User: A tryptophan on a loop stands out in an otherwise helical site on my target, a bacterial NTP pyrophosphohydrolase MazG-like domain-containing protein.

The target sequence is: MDIKDLSKRAVEIKEKYHKLEKKKFGKEWINTQIVEGFVGDVGDLMKLAMAKEGIREIENLDEKLAHELADCLYSVLVLSEKYGINIEKSFLETMNRLDEKIKKGKA

My starting binder is this nanobody (VHH): QLQLVESGGGLVQAGGSLRLSCTASGSVRWMGWFRQGPGKEREFVAYIFNALGTTYYADSVKGRFTISRDNAKNTLYLQMNSLKSEDTAVYYCAAEPSFERGSDVWGKGTRVTVSS

Modelled complex:
Amino acid sequence: MDIKDLSKRAVEIKEKYHKLEKKKFGKEWINTQIVEGFVGDVGDLMKLAMAKEGIREIENLDEKLAHELADCLYSVLVLSEKYGINIEKSFLETMNRLDEKIKKGKA
Amino acid sequence: QLQLVESGGGLVQAGGSLRLSCTASGSVRWMGWFRQGPGKEREFVAYIFNALGTTYYADSVKGRFTISRDNAKNTLYLQMNSLKSEDTAVYYCAAEPSFERGSDVWGKGTRVTVSS
Repeated sequence: MDIKDLSKRAVEIKEKYHKLEKKKFGKEWINTQIVEGFVGDVGDLMKLAMAKEGIREIENLDEKLAHELADCLYSVLVLSEKYGINIEKSFLETMNRLDEKIKKGKA
Repeated sequence: QLQLVESGGGLVQAGGSLRLSCTASGSVRWMGWFRQGPGKEREFVAYIFNALGTTYYADSVKGRFTISRDNAKNTLYLQMNSLKSEDTAVYYCAAEPSFERGSDVWGKGTRVTVSS
């Protein structure tokens, strides 16, 4: 299973959520609302990271951390599809660009 | 388990105002208000994203209702102004708990009756 398969799965789930959002809120979430949901996911991830450092207490920490990282990945895959971006290509190009910066001492 | 407790419902004259409150027992991704009028399906009223505080309203309440949140008290408010008889409903607080995508929690509701 590759990144294209994961992206297809993420979009399938998001299309189901669009129907639920329309039923619940009267409208599908637009892209900026999806991004705001992702900001919330990152905030939740931060709370889990704090718990790993002992700053907070969170029950079932490791399970929740795994699920939250998956939620973040889901959001990135969905947004990439919504904006018409090939995330695999963009990721690899970005990594290659960073690698070149490191090789040249510009990182 | 996340719990939501509403309060503030009551009887009010048309044109009047009420403020509903909802206190959450834990961390949430968004909170909102929904309502169910007599013989009607439950409908969306307003919600607020916890992270950035962005608010969204049903067209039927825009300009009359204001949703807000007190983060320190973990409490959601709905200020309802210029109330109409069609606003009569049981108002439900709802939220999506942090770390549990898709696991919405609902309060028991608070009744609002708008009389002419």

Reply: The structures and binding effects discussed here are computed, not measured. Numbering runs sequentially along each chain, without an antibody scheme. Each variant is compared with its parent, the best design up to that point.

User: Binder Arg29 forms a salt bridge with target Asp41 and a hydrogen bond to the backbone of Gly37. Would Arg29 to Lys hurt binding?

Reply: No, the prediction shows no real effect, so the parent stays. Lysine gives up the backbone bond but pairs with target Asp41, Asp44 and Glu68. Either positive side chain seems to suit this acidic patch.

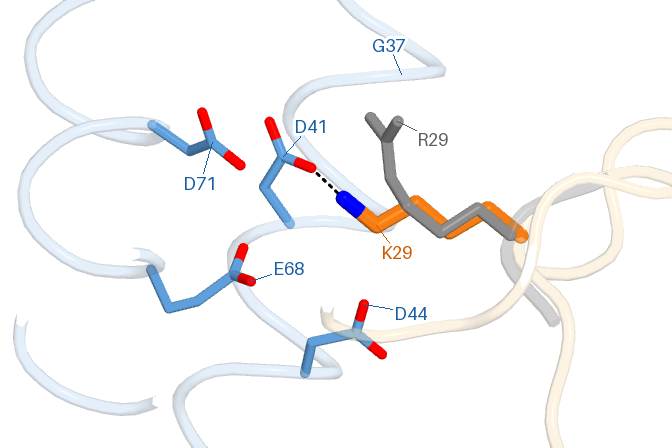
Arg29 to Lys, with the old side chain gray, the new one orange, and target residues, including Gly37, Asp41, Asp44 and Glu68, blue. Each close-up shows one of several predicted models, with close polar atoms joined by dashes; the discussion ignores those that don't recur across predictions.

User: Binder Gly102 only grazes target Tyr17. Should I worry that Gly102 to Val might wreck binding?

Reply: No, it seems to leave predicted binding alone. Valine finds no lasting partner on the target, so its extra bulk probably adds little. Glycine stays.

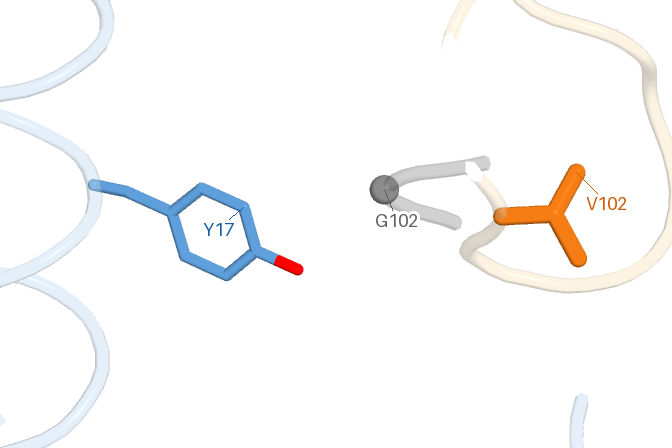
Gly102 to Val, shown with target Tyr17.

User: Binder Tyr56 rests against target Gln33. Assess whether Tyr56 to Asp damages binding.

Reply: It doesn't; modelled binding is stable, and the parent is unchanged. Aspartate makes a salt bridge with target Lys27, which may offset the lost ring contact.

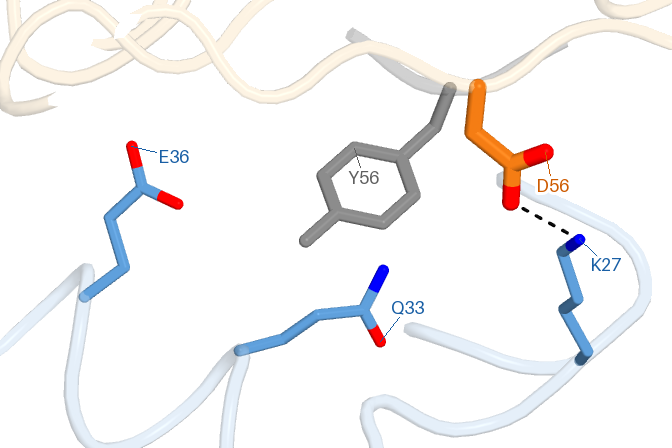
Tyr56 to Asp, shown with target Lys27, Gln33 and Glu36.

User: Take that same tyrosine on target Gln33. Would a Tyr56 to Leu variant bind better or worse than the parent?

Reply: Worse, by the prediction, so tyrosine stays. This variant cannot be placed reliably on the target, which leaves no contacts to explain the decline.

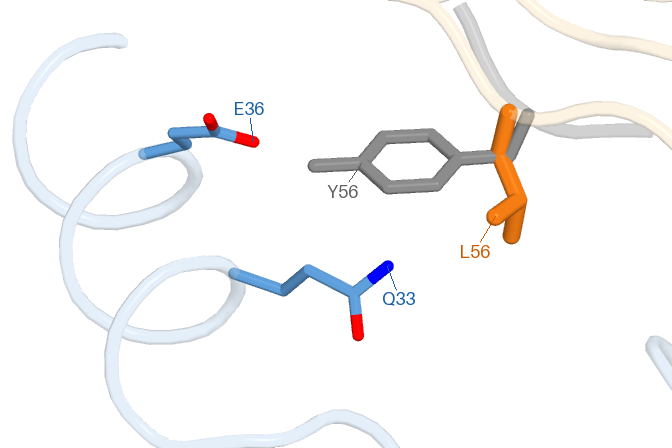
Tyr56 to Leu, shown with target Gln33 and Glu36.

User: Binder Phe99 lies against target Asp44, Lys47, Leu48, Ile58 and Lys64. Does Phe99 to Ile make a better or a worse binder?

Reply: Neither; it is expected to stay comparable, and phenylalanine is retained. Isoleucine still touches target Asp44, Leu48 and Lys64, and its backbone bonds to Asp44. A smaller hydrophobic group apparently covers enough of this surface.

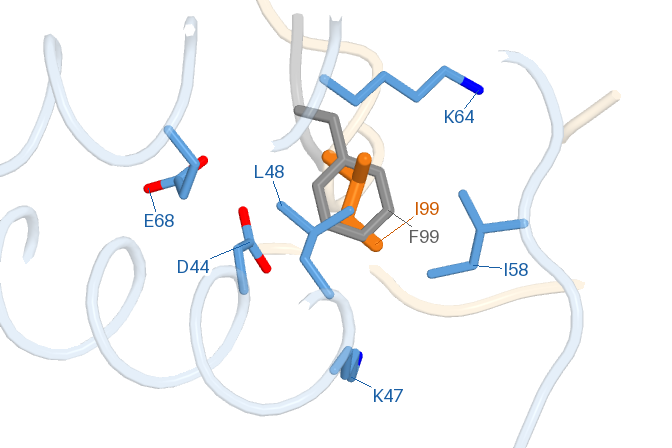
Phe99 to Ile, shown with target Asp44, Lys47, Leu48, Ile58 and Lys64.

User: Binder Arg101 forms salt bridges with target Asp41 and Asp71 and leans on Tyr74. Would Arg101 to Trp hurt how the binder sticks?

Reply: No, little effect is predicted. Tryptophan sits against target His67 and hydrogen-bonds to Asp71, while binder Arg29 gains a salt bridge with target Asp44. These contacts may compensate for the lost charge pairs. The parent stands.

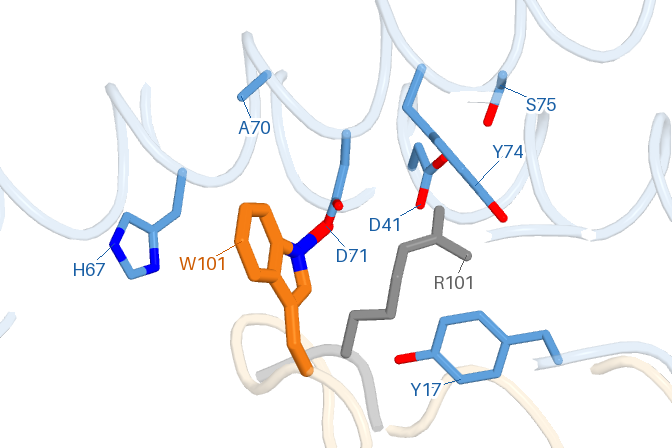
Arg101 to Trp, shown with target Asp41, His67, Asp71 and Tyr74.

User: Binder Ser98 hydrogen-bonds to target Asp44. I'm worried about Ser98 to Glu. Should I be?

Reply: No, computed binding is about the same, and the mutation is not kept. Glutamate pairs with target Lys47 but also sits near the negative Asp44, so attraction and repulsion may roughly cancel.

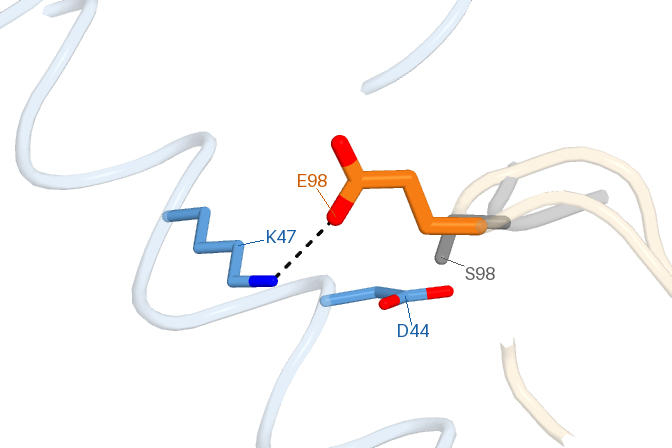
Ser98 to Glu, shown with target Asp44 and Lys47.

User: Starting again from that serine and its bond to target Asp44, assess whether Ser98 to Gly damages binding.

Reply: It doesn't; predicted binding improves, and this variant becomes the parent. Glycine hardly contacts target Asp44, but the backbone of neighbouring binder Phe99 now bonds to it. Elsewhere, binder Gly53 gains a backbone bond to target Glu36, and binder Ser27 loses its bond to target Lys47. Glycine's flexibility may let the loop settle more comfortably. Both new bonds also appear separately in neutral variants, so neither explains the gain alone.

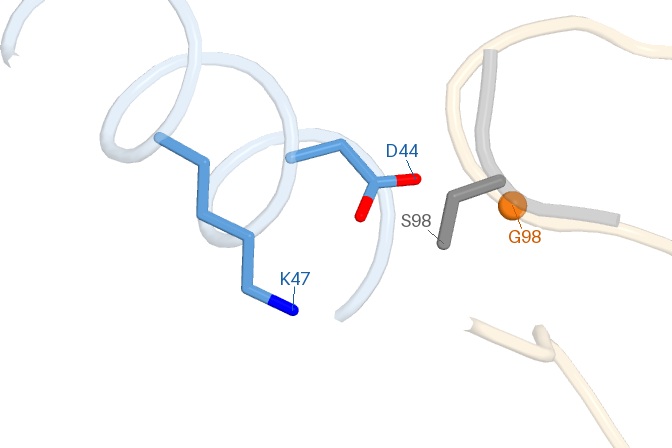
Ser98 to Gly, shown with target Asp44 and Lys47.

User: Binder Glu100 just brushes target His67. Would Glu100 to Arg bind better or worse than the new parent?

Reply: Better, according to the prediction, so it is carried forward with Gly98. Arginine lies against target Asp41 and Asp71, forming a salt bridge with the latter. Replacing a negative charge with a positive one likely suits these acids.

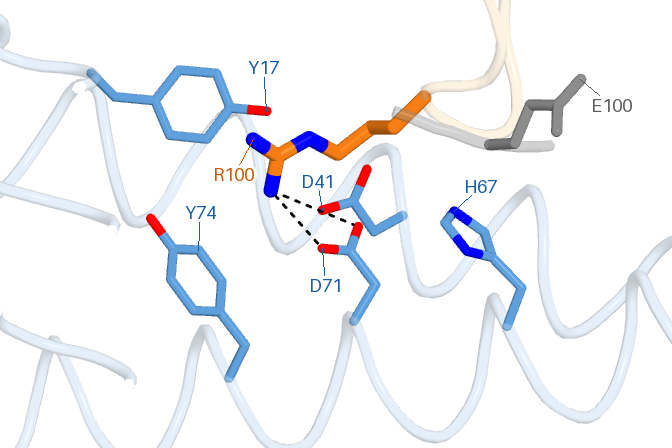
Glu100 to Arg, shown with target Asp41, His67 and Asp71.

User: Binder Gly98 has only a glancing contact with target Asp44. Does Gly98 to Arg give a better or a worse binder?

Reply: A worse one, as modelled, so glycine stays. Arginine pairs with target Asp44 but comes close to the positive Lys47, and binder Phe99 loses its backbone bond to that aspartate. With opposite target charges side by side, either charge here probably meets some repulsion, and arginine's bulk may also disturb the loop.

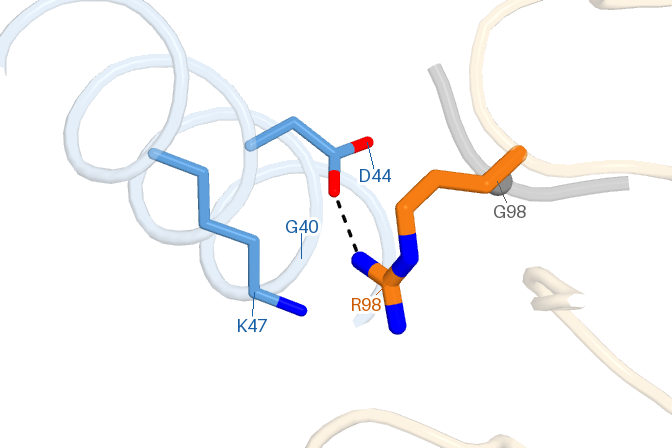
Gly98 to Arg, shown with target Gly40, Asp44 and Lys47.

User: In this parent, binder Arg29 touches target Gly37 and pairs with Asp41. Would Arg29 to Ala hurt binding?

Reply: Yes, it is predicted to hurt, and it is dropped. Alanine has no consistent target contact, and binder Phe99 shifts from target Asp44 toward target Trp29 and Gly37. Since lysine is tolerated here, the missing feature is probably a long, positive side chain.

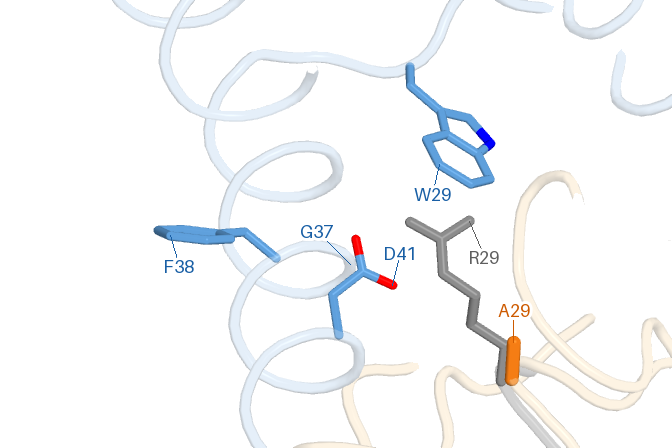
Binder Arg29 to Ala, shown with target Trp29, Gly37, Phe38 and Asp41.

User: For the same arginine, paired with target Asp41, should I worry about Arg29 to Glu?

Reply: Yes, binding is predicted to worsen. Glutamate puts a negative charge beside target Asp41 and Asp44, presumably turning attraction into repulsion. Arginine stays.

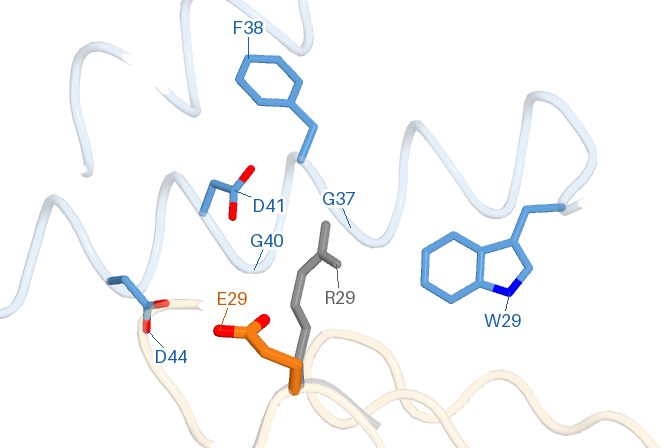
Arg29 to Glu, shown with target Gly37, Asp41 and Asp44.

User: Binder Arg100 contacts target Asp41 and forms a salt bridge with Asp71. Assess whether Arg100 to Ser damages binding.

Reply: It does; computed binding suffers, and the parent stands. Serine keeps no stable hold on the target, and binder Leu52 and Gly53 lose their backbone bonds to target Glu36. This suggests that arginine contributes something itself, beyond removing the original glutamate.

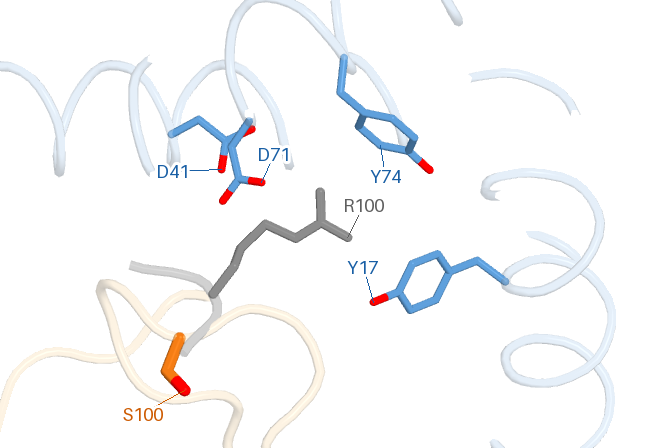
Arg100 to Ser, shown with target Tyr17, Asp41, Asp71 and Tyr74.

User: Binder Tyr47 presses on target Phe25 and hydrogen-bonds to target Trp29 and Gln33. Would Tyr47 to Gln bind better or worse than the parent?

Reply: Far worse in the prediction, so tyrosine stays. Glutamine still reaches target Phe25 and Gln33 but loses the bond to Trp29, and other binder residues lose contacts with target Lys24, Glu36 and Val39. The rigid ring probably both positions the hydroxyl and braces the surrounding interface.

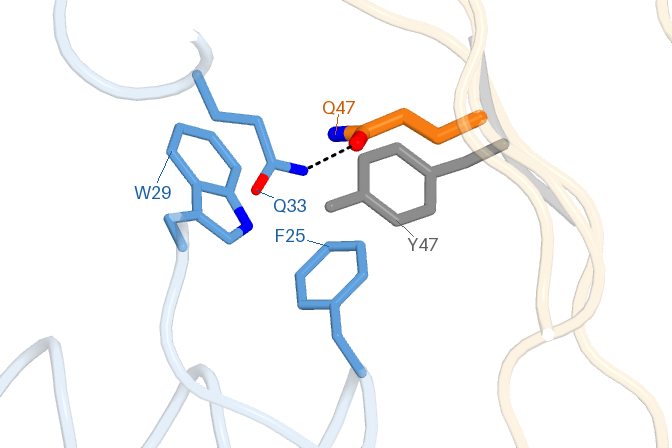
Tyr47 to Gln, shown with target Phe25, Trp29 and Gln33.

User: Binder Trp30 nestles against target Lys24, Phe25 and Trp29. Does Trp30 to Tyr turn this into a better or a worse binder?

Reply: A much worse binder is predicted, and tryptophan is retained. Tyrosine keeps only the contact with target Trp29. Its single ring seems too small to reach Lys24 and Phe25 as well.

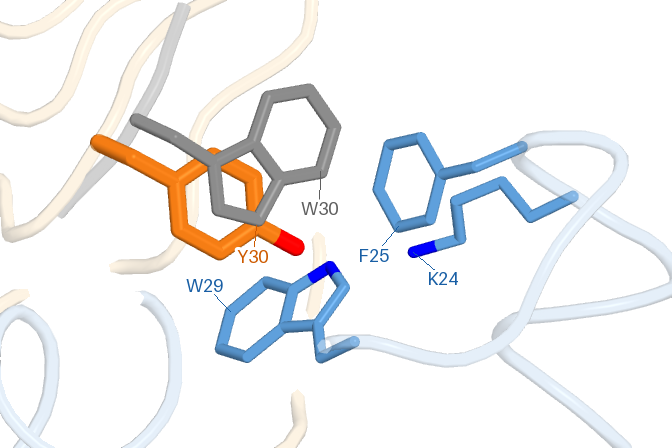
Trp30 to Tyr, shown with target Lys24, Phe25 and Trp29.

User: Binder Thr54 hydrogen-bonds to target Glu36. Would Thr54 to Ser hurt binding?

Reply: No, it is actually expected to help, and this variant becomes the parent. Serine bonds to target Glu36 through both its hydroxyl and its backbone, while binder Arg100 gains a backbone bond to target His67. Losing the methyl group may ease the fit around the glutamate, though threonine makes both bonds in the starting design, so the explanation is tentative.

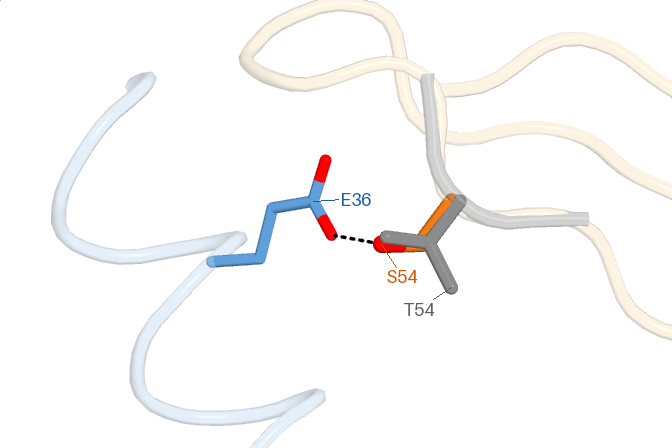
Thr54 to Ser, shown with target Glu36.

User: Which design is best overall?

Reply: The one combining Ser98 to Gly, Glu100 to Arg and Thr54 to Ser. It is predicted to bind far better than the starting nanobody, and its interface is modelled with confidence.

Its sequence is: QLQLVESGGGLVQAGGSLRLSCTASGSVRWMGWFRQGPGKEREFVAYIFNALGSTYYADSVKGRFTISRDNAKNTLYLQMNSLKSEDTAVYYCAAEPGFRRGSDVWGKGTRVTVSS

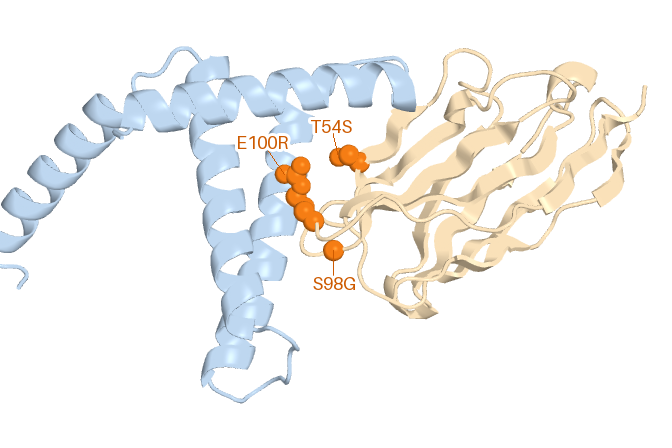
The whole final complex, with the target pale blue, the binder pale orange, and the changed binder residues Ser54, Gly98 and Arg100 as orange spheres.

User: What does this target want from a binder?

Reply: The predictions favor large aromatic side chains against the target's Lys24, Phe25, Trp29 and Gln33. Binder Trp30 and Tyr47 are the most sensitive positions tested, while Phe34, Phe44 and Phe49 add contacts that no variant probes.

Facing target Asp41 and Asp71, they favor long, positive side chains: arginine or lysine at binder position 29 and arginine at 100. Small residues do best at two other binder positions, with glycine at 98 beside target Asp44 and Lys47, and serine at 54, where it joins the backbone of binder Leu52 and Gly53 in holding target Glu36. Binder positions 99, 101 and 102 each tolerate the one replacement tried, and 56 accepts aspartate.

The predictions argue against shrinking binder Trp30, taking the ring from Tyr47, or losing the positive charge at 29 or 100. They also disfavor arginine at 98 and leucine at 56. A new salt bridge appears most useful where no like charge sits beside its partner.